# Design review: a minibinder for a DUF2250 domain-containing protein

Target, a DUF2250 domain-containing protein from Thermococci: MDGGNTQKERPGSYRGLELLPVHLYVLAHLKKAGVDYAKMMVKMSELPLSLIEDAIRDLMEAGLVERDSGSAIKRSKARFKKAFEVHKHHTYYRLSREGELFVRRIDEKWLKEYFNALFSDGWRVVKELSRSGKFDGLPKEFQREEIREELLVYRFITPLGRTTRFFNLLVEFLEIRAR

Starting design, a 67-residue minibinder: MRKDRIYEALFNEVKEFYLRRLRRIRRLYPGSKNKSSKEELKILEKAARERFLRKMDKIQKLIERAR

The site combines hydrophobic and charged surfaces. Target Leu20, Val153 and Tyr154 form a nonpolar patch, with Leu51 nearby. Around it lie acidic residues, including Glu18, Asp58, Glu149 and Glu150, and a basic loop residue, Arg155. The starting binder meets this surface with its first helix, the following loop and part of its second helix.

All structures and binding effects here are computed, not measured. Each candidate carries one swap in the binder and is compared with the current lead, initially the starting design.

## p.Arg21Thr

The predicted verdict on p.Arg21Thr is strongly detrimental. Arg21, in the binder's first helix, forms a salt bridge with target Glu150. With threonine there, the complex cannot be modelled reliably. Threonine is short, uncharged and less comfortable in a helix, so losing the long reach to Glu150 is a plausible cause.

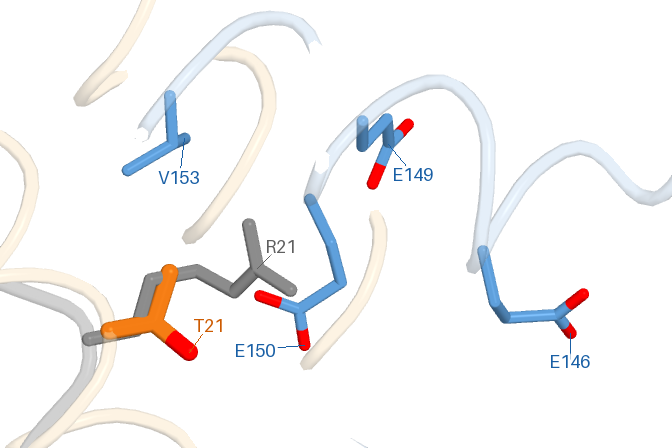
The p.Arg21Thr variant is laid onto the lead's pose near target Glu146, Glu149, Glu150 and Val153, with the old side chain gray, the new one orange and target residues blue. These views use one predicted model apiece and draw its polar contacts as dashes; some don't hold up in repeat predictions, and the text doesn't count them.

## p.Pro30Tyr

For p.Pro30Tyr, the computed call is worse. Pro30 sits in the binder's loop and rests against target Ser50 and Leu51. The tyrosine candidate has no dependable binding pose, so its contacts are unknown. A large aromatic ring may be too much for a spot where the loop runs close to the target.

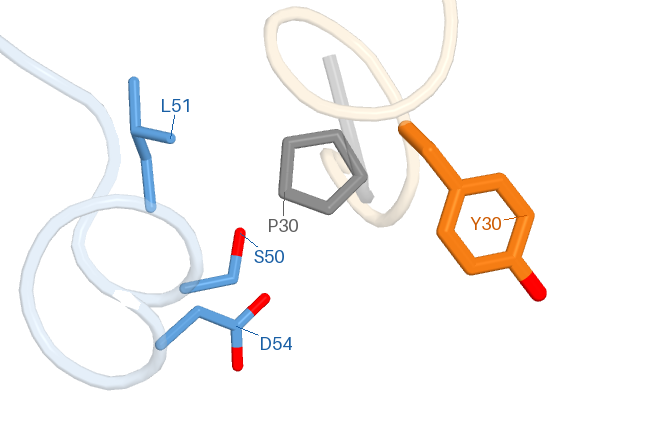
The p.Pro30Tyr swap is shown with target Ser50, Leu51 and Asp54.

## p.Leu28Tyr

With p.Leu28Tyr, predicted affinity goes down. Binder Leu28, late in the first helix, nestles among target Leu20, Val153 and Tyr154, while its backbone hydrogen-bonds to target Arg155. Tyrosine leaves the binder's placement uncertain. Its longer, flat, hydroxyl-tipped side chain probably fits this patch less well.

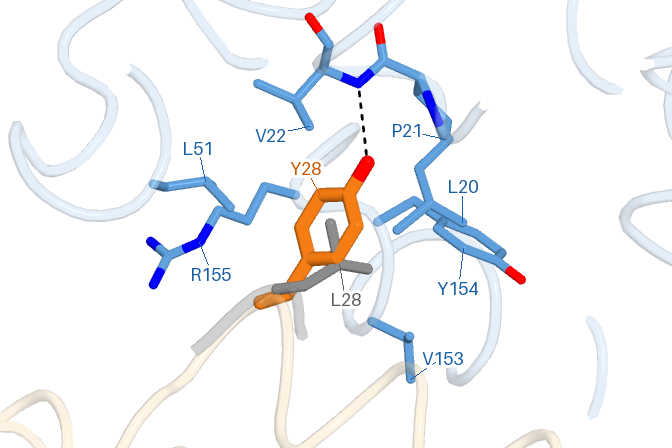
The p.Leu28Tyr swap is shown among target residues including Leu20, Val153, Tyr154 and Arg155.

## p.Leu28Glu

The p.Leu28Glu variant is predicted to be highly detrimental. It puts a carboxylate where leucine meets the target's nonpolar patch, and no trustworthy pose emerges. Burying a charge there would mean shedding water while also giving up hydrophobic packing.

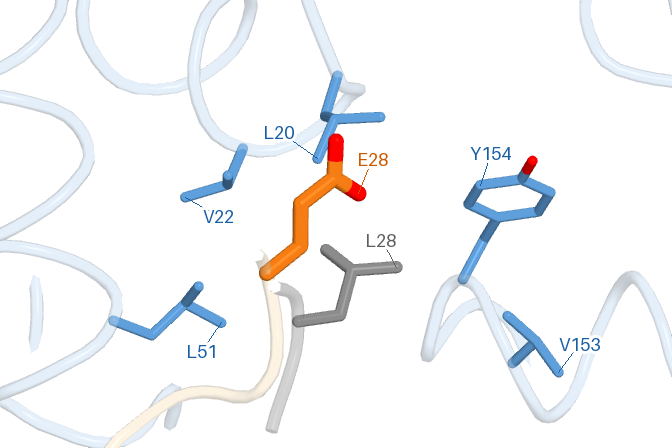
The p.Leu28Glu variant is overlaid on the lead's pose, with target Leu20, Val22, Leu51, Val153 and Tyr154.

## p.Pro30Ile

The modelled call on p.Pro30Ile is far worse. Proline's contact with target Ser50 and Leu51 gives way to a complex with no clear arrangement. Isoleucine might seem a natural partner for Leu51, but like tyrosine it adds bulk, which this loop position apparently accommodates poorly.

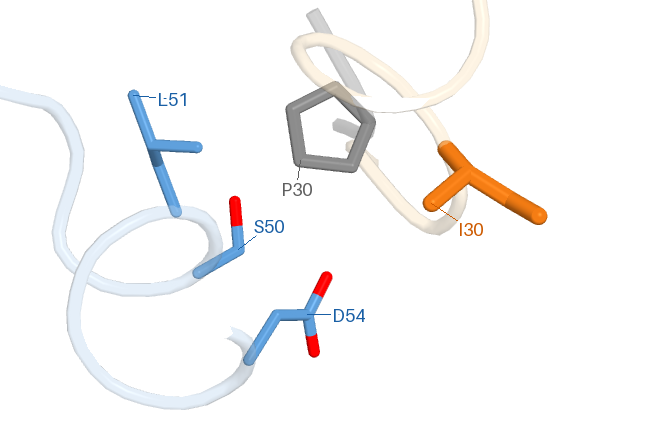
The p.Pro30Ile variant is laid onto the lead's pose beside target Ser50, Leu51 and Asp54.

## p.Ile25Val

Under p.Ile25Val, expected affinity drops sharply. Ile25, in the binder's first helix, lies against target Val153. Valine is only one carbon smaller, yet the candidate finds no reliable pose. That carbon may be needed to reach Val153, though the contact alone does not explain so large an effect.

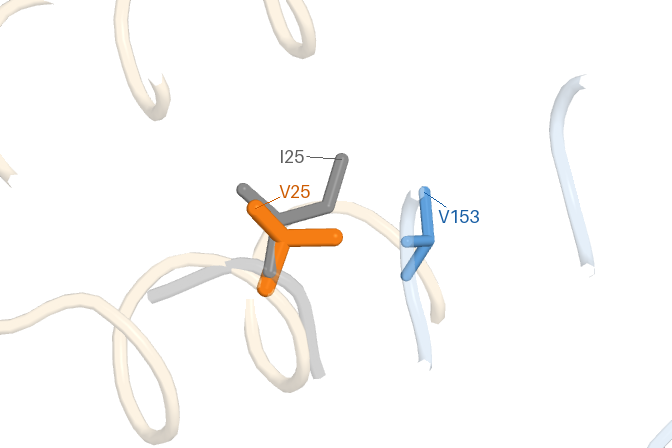
The p.Ile25Val variant is superposed on the lead's pose next to target Val153.

## p.Leu28Ile

For the p.Leu28Ile variant, the computed verdict is strongly detrimental. Isoleucine matches leucine in size and is similarly hydrophobic, but it branches closer to the backbone. The fit against target Leu20, Val153 and Tyr154 can no longer be modelled with confidence. Together with the tyrosine and glutamate results, this suggests that the patch selects for leucine's shape as well as its nonpolar character.

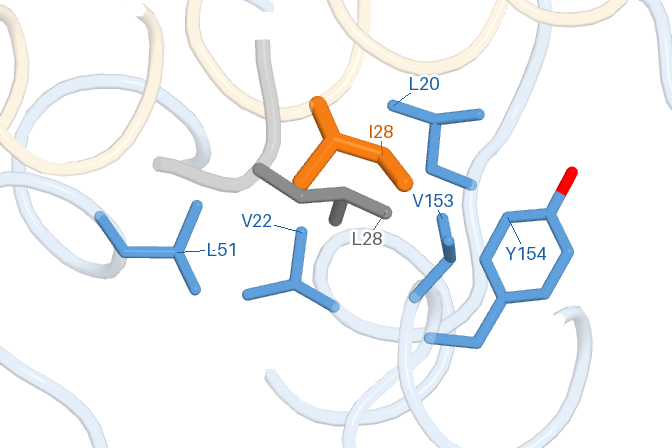
The p.Leu28Ile swap is shown with target Leu20, Val22, Leu51, Val153 and Tyr154.

## p.Arg24Met

The predicted call for p.Arg24Met is worse. Arg24, in the binder's first helix, does two jobs. It lies along target Leu20 and Tyr154, and its charged tip forms a salt bridge with Glu18 and hydrogen bonds with Tyr154 and the Leu118 backbone. The methionine candidate has no convincing pose. Methionine could mimic arginine's nonpolar stem but not its tip, so the polar contacts probably matter.

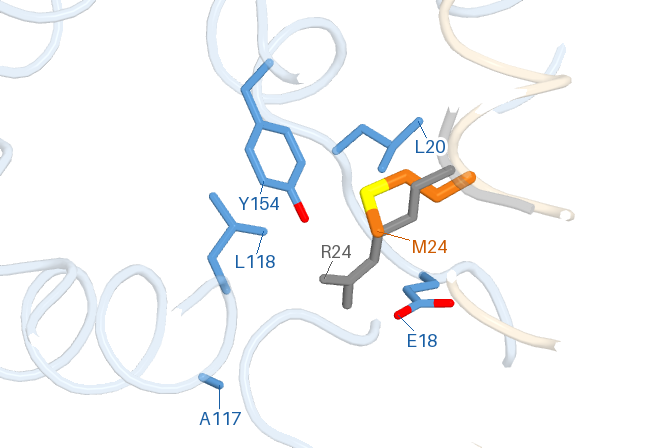
The p.Arg24Met swap is shown with target Glu18, Leu20, Ala117, Leu118 and Tyr154.

## p.Arg21Leu

With p.Arg21Leu, modelled affinity falls steeply. Leucine cannot replace the salt bridge to target Glu150, and the pose again becomes uncertain. Because leucine suits helices well, helix preference is unlikely to explain both swaps at this position. What they share is the loss of a long, positive side chain facing an acidic surface.

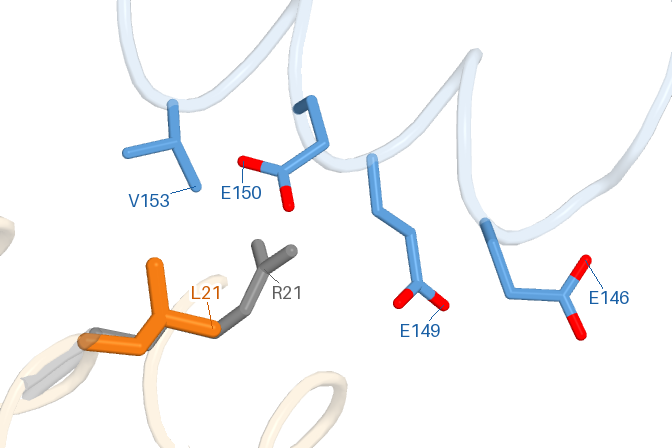
The p.Arg21Leu variant is overlaid on the lead's pose near target Glu146, Glu149, Glu150 and Val153.

## p.Gly31Ser

The p.Gly31Ser variant earns a predicted verdict of beneficial and becomes the current lead. Neither glycine nor serine at this binder loop position touches the target consistently, so contacts do not explain the gain. Serine may restrain the loop's flexibility.

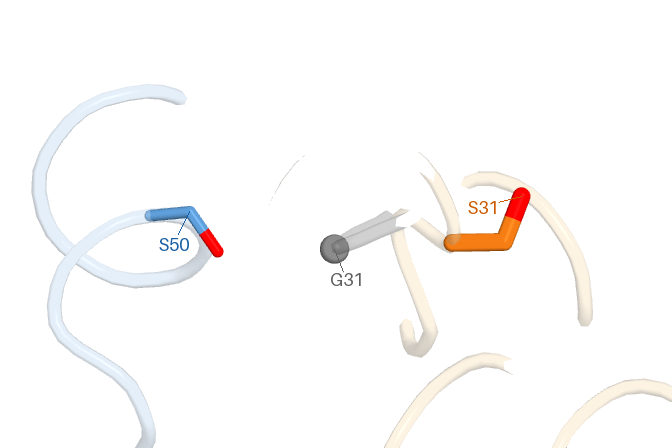
The p.Gly31Ser swap is shown with target Ser50.

## p.Ser37Asp

For p.Ser37Asp, the computed call is far better. Ser37, in the binder's second helix, only grazes target Pro48 and Arg155. Aspartate forms a salt bridge with Arg155, supplying a negative partner for this positive spot on a largely acidic site.

Other contacts shift too. Binder Leu44 now presses against target Leu152, and binder Arg51 pairs with target Glu146. Binder Arg27 loses its salt bridge and backbone hydrogen bond to target Glu18, along with its packing on Leu20. The new charge pair is the likeliest source of the gain, although these adjustments may contribute. The current lead now carries Ser31 and Asp37.

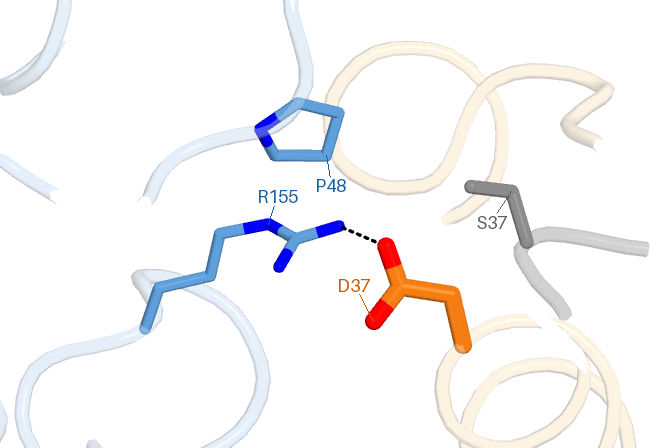
The p.Ser37Asp swap is shown with target Pro48 and Arg155.

## p.Leu44Val

With p.Leu44Val, predicted affinity is sharply down. Leu44 reaches from the binder's second helix to target Leu152 and Val153. The valine candidate cannot be placed reliably. Shorter and branched near the backbone, valine probably falls short of that surface, and it also favors helices less.

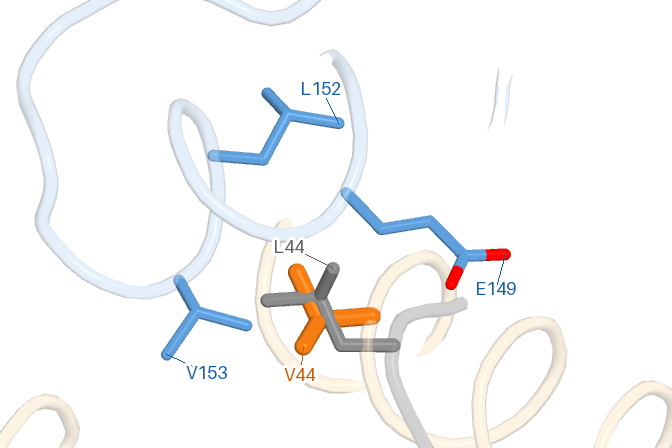
The p.Leu44Val swap is shown with target Glu149, Leu152 and Val153.

## p.Pro30Gly

The modelled verdict on p.Pro30Gly is inconsequential. In the current lead, binder Pro30 touches target Leu51. Glycine gives up that contact, while binder Ser32 settles against target Pro48, perhaps compensating. Proline's ring thus appears dispensable in this lead. The tyrosine and isoleucine results, obtained on the starting design, are more plausibly about added bulk than lost rigidity. The lead keeps Pro30.

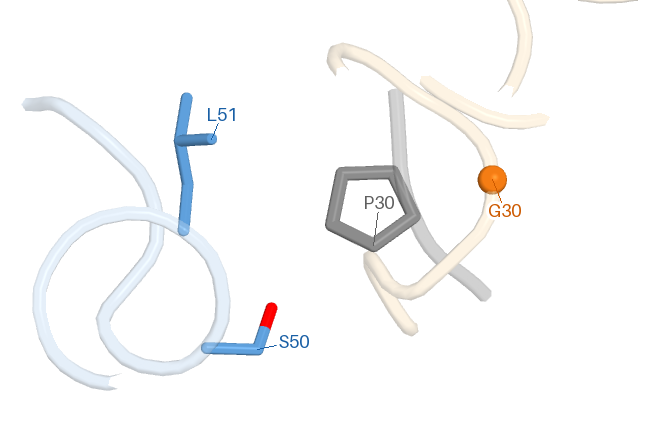
The p.Pro30Gly swap is shown with target Ser50 and Leu51.

## p.Leu44Phe

The predicted call on p.Leu44Phe is worse. Phenylalanine still contacts target Leu152 and Val153, but the interface shifts elsewhere. Binder Arg21 picks up target Val153, binder Arg27 regains its salt bridge and backbone hydrogen bond with target Glu18, and binder Pro30 leaves target Leu51. The larger ring may nudge the binder into a less favorable position. With valine also disfavored, leucine seems to have the best-suited size of the three.

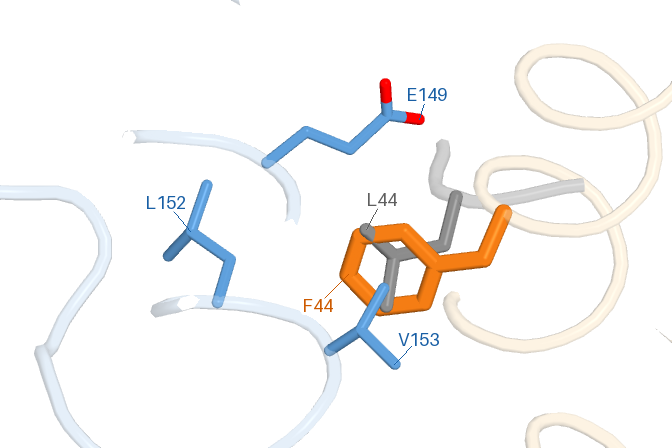
The p.Leu44Phe swap is shown with target Glu149, Leu152 and Val153.

## p.Arg27Tyr

With p.Arg27Tyr, computed affinity goes up. In the current lead, Arg27 on the binder's first helix makes only a salt bridge with target Asp58. Tyrosine packs among target Leu20, His23, Leu51, Asp54 and Asp58. It also hydrogen-bonds to His23 and Asp58 and to the backbone of Asp54 and Ala55.

A ring with a polar tip suits this mixed pocket, and the fuller fit probably outweighs the lost charge pair. Tyr27 joins Ser31 and Asp37 in the current lead.

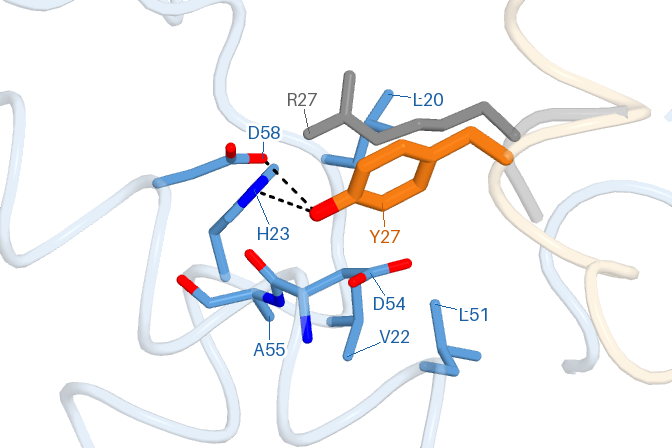
The p.Arg27Tyr swap is shown among target residues including Leu20, His23, Leu51, Asp54, Ala55 and Asp58.

## p.Asp37His

The predicted verdict for p.Asp37His is detrimental. Histidine loses the salt bridge to target Arg155 and makes no lasting target contact. Binder Leu44 also slips off target Leu152, while binder Arg51 gains a salt bridge to target Glu150. Since serine also does worse than aspartate here, negative charge appears to be what counts, and it may help hold Leu44 in place. The lead keeps Asp37.

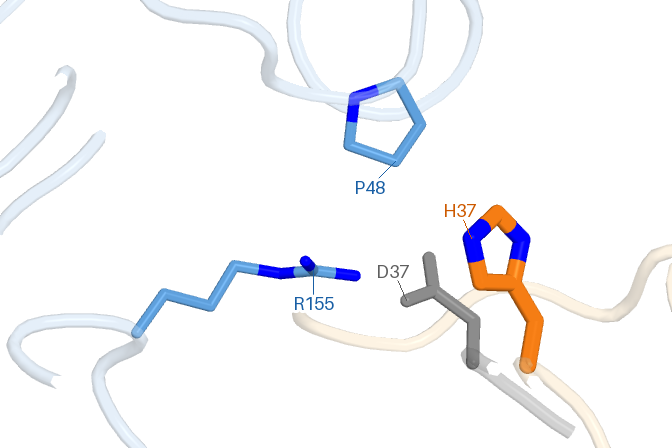
The p.Asp37His swap is shown with target Pro48 and Arg155.

## The resulting design

The best design overall carries p.Gly31Ser, p.Ser37Asp and p.Arg27Tyr. It is predicted to bind far better than the starting design, and its interface is modelled with confidence.

Final sequence: MRKDRIYEALFNEVKEFYLRRLRRIRYLYPSSKNKSDKEELKILEKAARERFLRKMDKIQKLIERAR

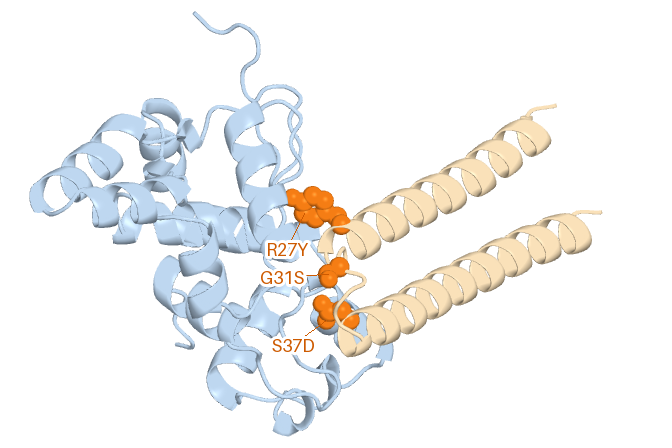
The whole final complex is shown with the target pale blue, the binder pale orange and the side chains that differ from the start as orange spheres.

## What this target wants from a binder

The predictions favor a closely fitted aliphatic center. Binder Leu28 covers target Leu20, Val153 and Tyr154, binder Ile25 meets Val153, and binder Leu44 spans Leu152 and Val153. Beside them, the predictions favor tyrosine at binder position 27, with its ring and hydroxyl in the pocket around target His23, Leu51 and Asp58.

Around that center, they favor matched charges: binder Arg21 for target Glu150, binder Arg24 for target Glu18 and Tyr154, and binder Asp37 for target Arg155. In the binder's loop, position 30 does best when compact, as proline or glycine, and serine is preferred to glycine at 31.

Some modelled contacts remain untested. Binder Tyr29 lies against target Val153 and Arg155 and hydrogen-bonds to the Leu152 backbone, and binder Arg51 pairs with target Glu149. Binder Arg20 sits close to target Arg10, a possible source of repulsion.

The predictions argue against removing the charge at binder position 21, 24 or 37, placing an acid at 28, or adding bulk at 30. They also disfavor resizing or reshaping the side chains at 25, 28 and 44, where even conservative swaps carry a large predicted cost.